The target is phosphoribosylglycinamide formyltransferase 1 from Alphaproteobacteria.

Target sequence: MPKRIILLTGEVEAPHLRELLVRHADGLNVEPVFDANGLHAAFAAGGIEETRLVAFLTSVIVPAGYLQALPGPAYNFHPGPPEYPGSYVAGFAIYEGAQEFGVTLHEMAVEVDTGPIVEVRRFPVEPGWKFQDLEAEAFRQVLQLFVDYSKHLATDDTPLPSGVEPWTGRPRTKAQAARLKGIEADMTEEEIVRRYRAFG

Starting minibinder sequence: MSERERRIEEARRVVERLEERRRRGDLDGIEEEYEALAEDLEELLDNDPDDEEYDEVLYRAIEGYLWYERYGK

Backbone model:
């Protein structure tokens, strides 16, 4: 079993995700990390041979050298399905009229949201949802996914079976979302509503 | 019923009421109630991986708190 987990996540989530991990293993050290400086400090402290990296809803980029130094895969919980790598994924799904969405547990790789997939959990997009509704359901689902894998992550240093399906979408970016947030004089009412539901 | 089991059952009732309030949009003070619920559950932690009732209530409490912080405003 790992002796340490570096938990790369947000300050609000960290105490609760830590609790979900430490309950499975006495003596497990779960170290929350919130930014690149914290990540560097955690790796510089040593003990990497006994360390697992787990990322949950983070924008921090993990350098390739760090991923290569770990004894096994690092894992990321992504709040979108393989069709929607990148950012603002709930917004893009609403904008594009998706009828299904999901959340993804995958191995981290050098490129964001490209590593082998462990599990995708899919759920319907309900009629009338705006991006906030979809984000809230994706959050519920990705947290459940974290809970369901928390025992393995805390107690078993063997890799999870992965590669169960490919990433199929192009990464979405903040710049792409920003271009769709504007309202233009000749835009149809339909496009105005569409952009508002997705990004507004 | 043990004191721990009684407190878990009470926590279940609390989380169910908070979820009903959430569905109604009744969010006044709900963050503080989720925080108090989480603290109660931390006191009941016993490292039993097969405690399904505790695990379910804990998940719902954490989900509700984090939902509010990210989406409930």
């Amino acid at each position: 079993m790992p002796k340490r987990i570096i938990l790369l996540t947000g300050e609000v989530e960290a105490p609760h995700l830590r609790e979900l991990l430490v309950r499975h293993a006495d003596g497990l050290n779960v170290e929350p990390v919130f930014d690149a400086n914290g990540l560097h400090a955690a790796f510089a402290a040593g003990g990497i041979e006994e360390t697992r990296l787990v990322a949950f809803l983070t924008s921090v980029i993990v350098p390739a050298g760090y991923l290569q130094a770990l004894p096994g895969p690092a894992y990321n919980f992504h709040p979108g399905p393989p069709e929607y790598p990148g950012s603002y994924v709930a917004g893009f799904a609403i904008y594009e009229g998706a009828q299904e969405f999901g959340v993804t547990l995958h191995e981290m790789a050098v490129e964001v949201d490209t590593g082998p997939i462990v599990e995708v959990r899919r759920f319907p997009v309900e009629p009338g949802w705006k991006f906030q509704d979809l984000e809230a359901e994706a959050f519920r689902q990705v947290l459940q996914l974290f809970v369901d894998y928390s025992k393995h992550l805390a107690t078993d240093d063997t890799p999870l079976p992965s590669g169960v399906e490919p990433w199929t979408g192009r990464p979405r970016t903040k710049a792409q979302a920003a271009r769709l947030k504007g309202i233009e004089a000749d835009m149809t009412e339909e496009e105005i509503v569409r952009r508002y539901r997705a990004f507004g | 019923m043990s004191e721990r089991e009684r407190r878990i059952e009470e926590a279940r009732r609390v989380v169910e009421r908070l979820e009903e309030r959430r569905r109604r949009g009744d969010l006044d003070g709900i963050e503080e109630e989720y925080e108090a619920l989480a603290e109660d559950l931390e006191e009941l932690l016993d490292n039993d991986p097969d405690d399904e009732e505790y695990d379910e209530v804990l998940y719902r409490a954490i989900e509700g708190y984090l939902w509010y912080e990210r989406y409930g405003k």

All structures and outcomes here are computed predictions, with no experiment behind them.

## Round 1: Y71F

Y71F, in the binder's third helix, scored above the starting design and became the incumbent. The tyrosine had rested against target residues E135, A136 and F139 and hydrogen-bonded to the E135 backbone. Phenylalanine kept those neighbors without the bond, suggesting that the ring mattered and the hydroxyl was dispensable.

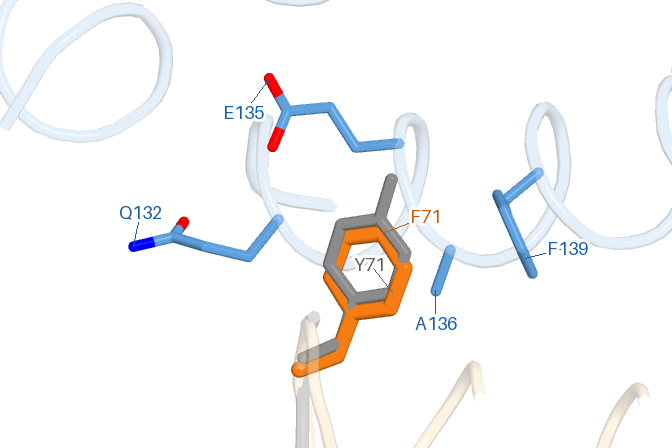
Y71F, with the old side chain in gray, the new one in orange, and target residues Q132, E135, A136 and F139 in blue. The close-ups each come from a single predicted structure, whose polar contacts are dashed; the text goes by what most predictions agree on, which may be fewer bonds.

## Round 2: Y59Q

Y59Q, also in helix 3, came out far behind in the prediction. Y59 had lain across the target's L143 and Q144 and hydrogen-bonded to its R140 backbone. The variant could not be placed reliably, so perhaps flexible, polar glutamine suited this partly greasy surface poorly.

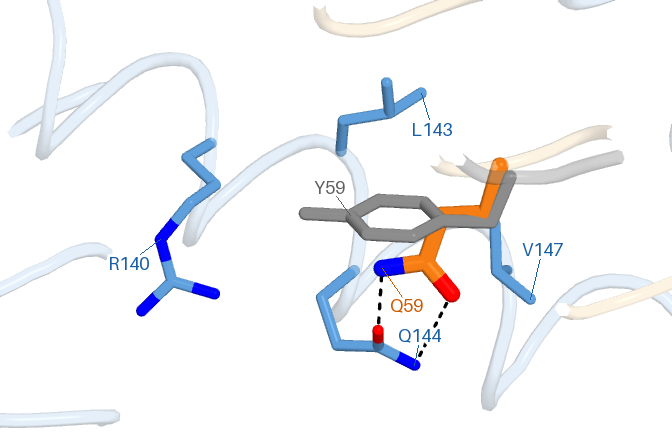
Y59Q beside target residues R140, L143, Q144 and V147.

## Round 3: E63I

One helical turn along, E63I scored far below the incumbent. The glutamate had leaned on the target's R140 and L143, and with isoleucine no dependable binding arrangement emerged. Removing a negative charge beside the positive R140 is a plausible cause.

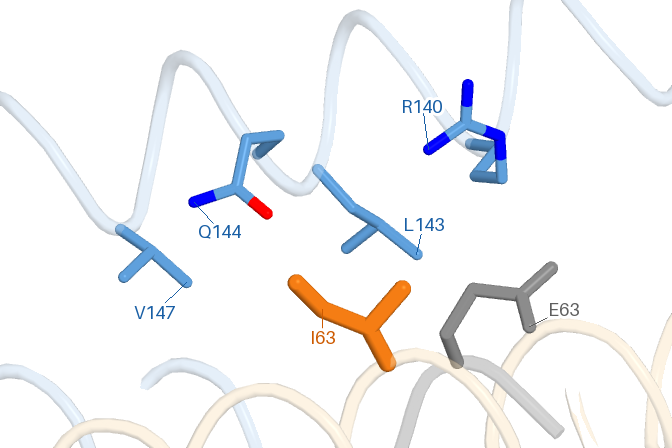
E63I with target residues R140, L143, Q144 and V147.

## Round 4: W67K and F71H

Together, the helix 3 mutations W67K and F71H fell far behind the incumbent. W67 had only grazed the target's A136 and F139, while F71 sat against both and E135. The variant's placement was uncertain. Charged or polar groups may fit this hydrophobic patch badly, but neither mutation can be blamed individually.

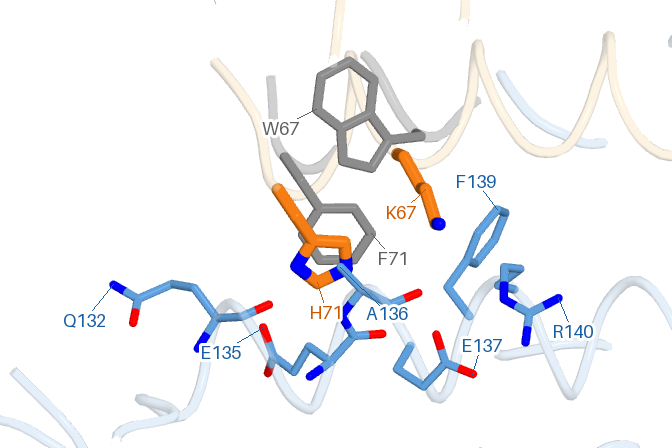
W67K and F71H, laid onto the earlier design's pose, near target residues E135, A136, F139 and R140.

## Round 5: E63F

E63F scored below the incumbent, which still carried only Y71F. Glutamate's contacts with the target's R140 and L143 again gave way to an unreliable model. With both a branched and an aromatic replacement losing, position 63 appeared to prefer charge or polarity.

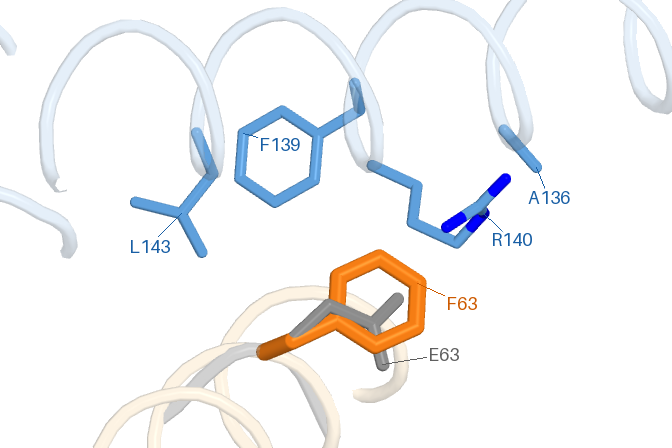
E63F next to target residues A136, F139, R140 and L143.

## Round 6: E42Y

E42Y, in helix 2, came out far ahead in the prediction and joined Y71F in the incumbent. The glutamate had just brushed the target's E19, another acid. Tyrosine settled against E19 and hydrogen-bonded to the target's H16, probably relieving charge repulsion while adding useful contact.

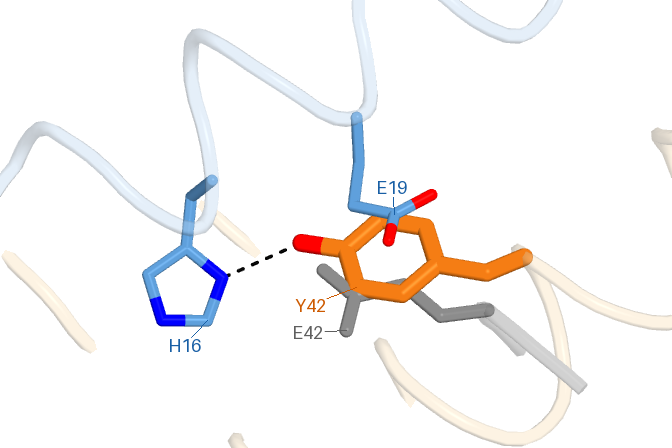
E42Y with target residues H16 and E19.

## Round 7: L58W

Back in helix 3, L58W scored far below the new incumbent. Tryptophan touched the target's L20, as leucine had, but the binder's I62 lost its own contact with L20. The larger ring may have crowded a spot that two aliphatic side chains had shared comfortably.

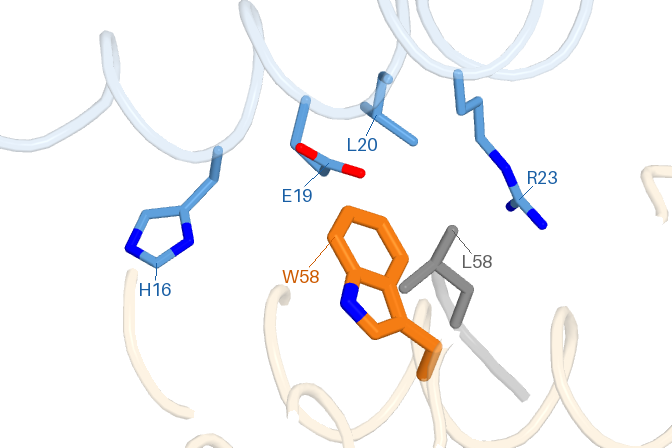
L58W among target residues H16, E19, L20 and R23.

## Round 8: L45R and W67F

Pairing L45R, in the loop before helix 3, with W67F put the design ahead in the prediction, and both were kept. L45 had scarcely reached the target's R23, whereas arginine stretched along E19, V22 and R23 and formed a salt bridge with E19. W67 had no consistent partner in the incumbent, but phenylalanine nestled against the target's A136 and R140.

The loop also gained hydrogen bonds, from binder N47 to the backbone of target V22 and R23, and from the backbone of binder D48 to R23. Meanwhile, the target's R140 lost its backbone bond to binder Y59 and its packing against E63. A better-anchored loop may explain the gain, though the two mutations were never tested separately.

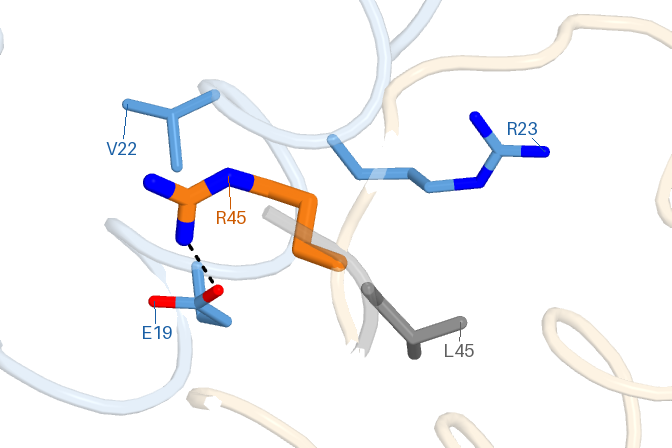
L45R, with the old binder laid onto the new pose, beside target residues E19, V22 and R23.

## Round 9: N47D

The loop mutation N47D landed far below the incumbent. Asparagine had bonded to the target backbone at V22 and R23 and touched D26. Aspartate held no lasting contact, and the links from binder R45 to V22 and binder D48 to R23 vanished too. Its side chain cannot donate hydrogen bonds to backbone carbonyls and may have been repelled by D26.

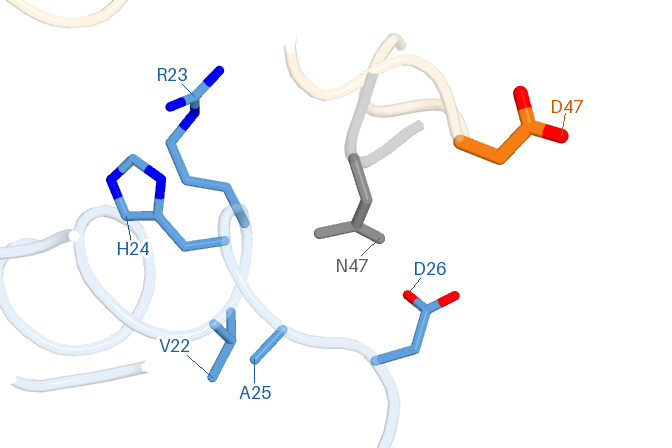
N47D alongside target residues V22 through D26.

## Round 10: I62A

I62A, midway along helix 3, came out behind in the prediction. Isoleucine had pressed against the target's H16 and L20, which alanine hardly reached. Among other shifts, binder Y42 stopped packing against H16, and binder E63 lost a salt bridge to target R140. The smaller side chain likely left the interface underfilled.

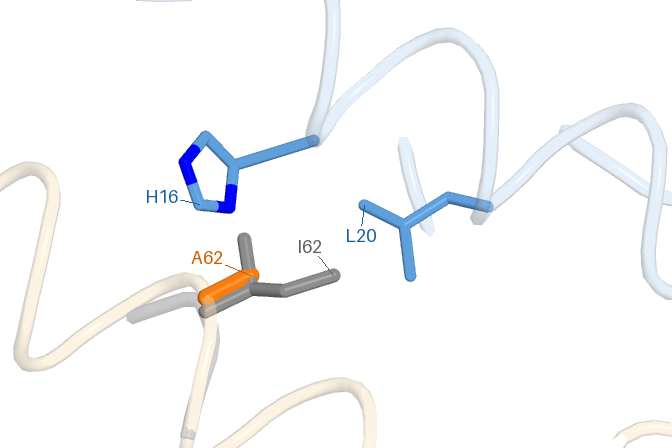
I62A facing target residues H16 and L20.

## Round 11: D48E

With D48E, the design scored far below the incumbent. The backbone hydrogen bond from this loop position to the target's R23 disappeared, as did binder N47's bonds and R45's contact with target V22. Since the charge was unchanged, the longer side chain may have disturbed the loop's shape.

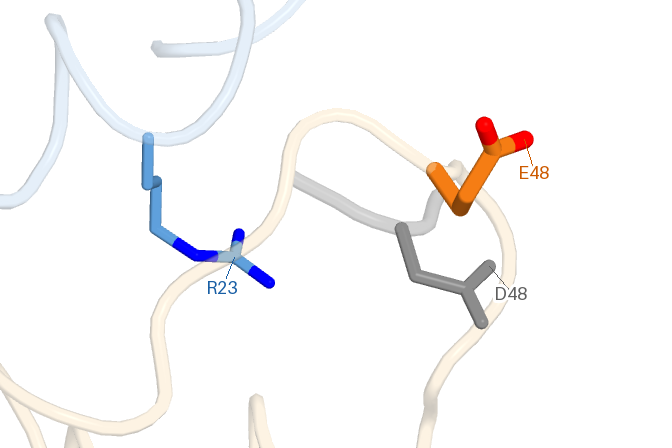
D48E near target residue R23.

## Round 12: I62S and L66S

The double mutation I62S and L66S finished far behind in the prediction. I62 had covered the target's H16 and L20, and L66 had met V12, E13, H16 and F139. No trustworthy complex emerged with the serines. Two small polar residues probably stripped too much from helix 3's hydrophobic face, although their separate costs are unknown.

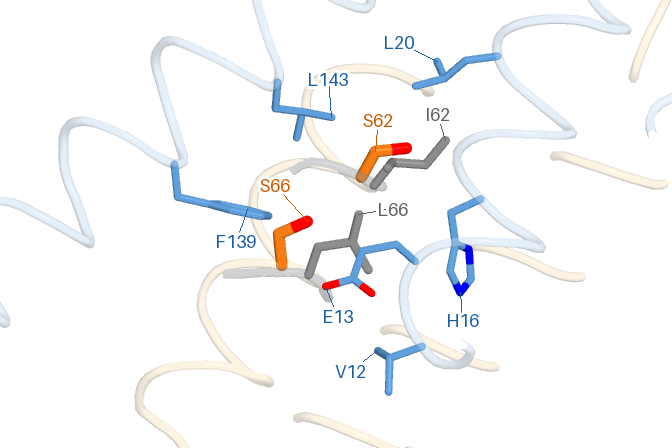
I62S and L66S, laid onto the earlier design's pose, with target residues V12, E13, H16, L20 and F139.

## Round 13: D51W

D51W, in the loop, scored far below the incumbent. Aspartate had only skimmed the target's R23, and tryptophan found no stable partner. Binder residues N47 and D48 lost their hydrogen bonds to the target, hinting that D51 helped hold the loop in position or that tryptophan's bulk displaced it.

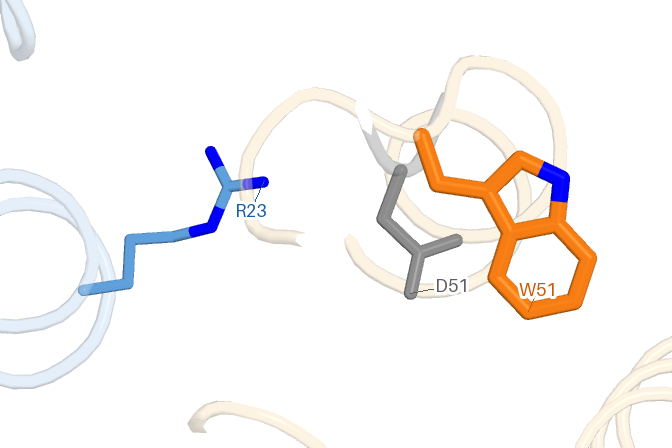
D51W and target residue R23.

## Round 14: I62G

I62G came out far behind the incumbent. Of isoleucine's contacts with the target's H16 and L20, only a faint touch on H16 remained, although binder L66 gained contact with target L143. Glycine fills even less space than alanine and tends to destabilize helices, which could explain its steeper drop.

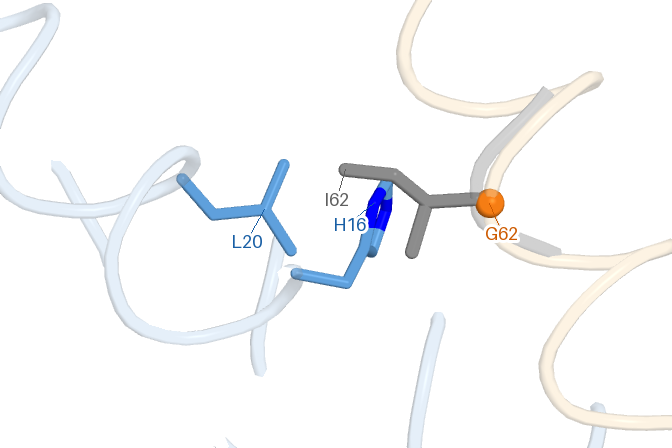
I62G opposite target residues H16 and L20.

## Round 15: Y59V

Y59V scored about level with the incumbent and was not adopted. Tyrosine had touched the target's L143, Q144 and V147 and hydrogen-bonded to Q144, while valine reached only V147. Binder D48 and Y54 also lost contacts with target R23, as did L58 with target L20. The contacts do not explain the tie. Valine's nonpolar character may suit the site better than glutamine, though that was tested in an earlier design.

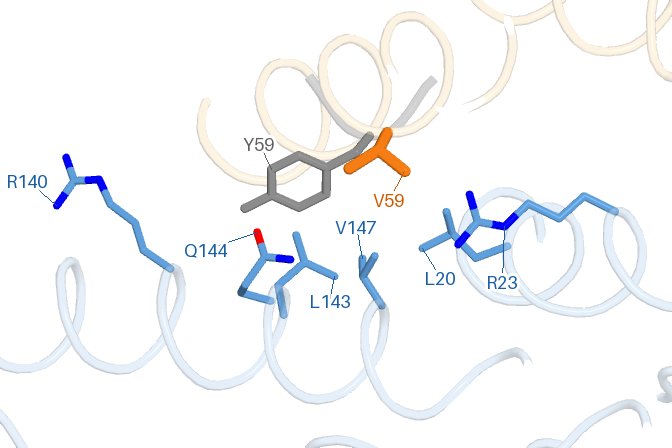
Y59V with target residues L20, R23, R140, L143, Q144 and V147.

## The resulting design

The best design carried E42Y, L45R, W67F and Y71F, and came out far ahead of the start in the prediction, with a confidently modelled interface.

Final sequence: MSERERRIEEARRVVERLEERRRRGDLDGIEEEYEALAEDLYELRDNDPDDEEYDEVLYRAIEGYLFYERFGK

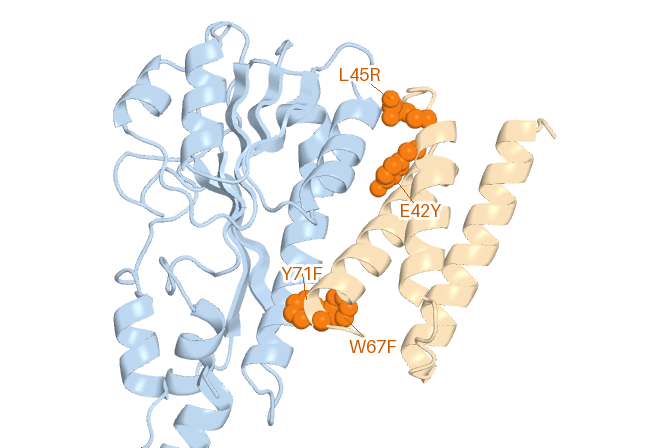
The final complex, with the target in pale blue, the binder in pale orange, and side chains that differ from the start as orange spheres.

## What this target wants from a binder

The predictions favor a hydrophobic face on helix 3 that spans the target's H16 and L20 on one side and A136, F139 and L143 on the other. Binder positions 58, 62 and 66 did best with medium-sized aliphatic side chains, and 71 with phenylalanine. Position 59 accepted tyrosine or valine, while 63 preferred glutamate, probably because of the target's R140.

Around that core, the favored design meets the target's H16 and E19 with tyrosine at 42, the largest single gain. Arginine at 45 and phenylalanine at 67 helped as a pair. Binder D55 and R70 form salt bridges with target R23 and E13, respectively, though neither was varied. The loop did best with asparagine at 47, bonding to the target's backbone, and aspartates at 48 and 51.

The predictions argue against acids at 42 or 47, tryptophan at 51 or 58, a longer side chain at 48, glutamine at 59 and hydrophobic replacements at 63. They also disfavor shrinking 62 or making the hydrophobic face more polar.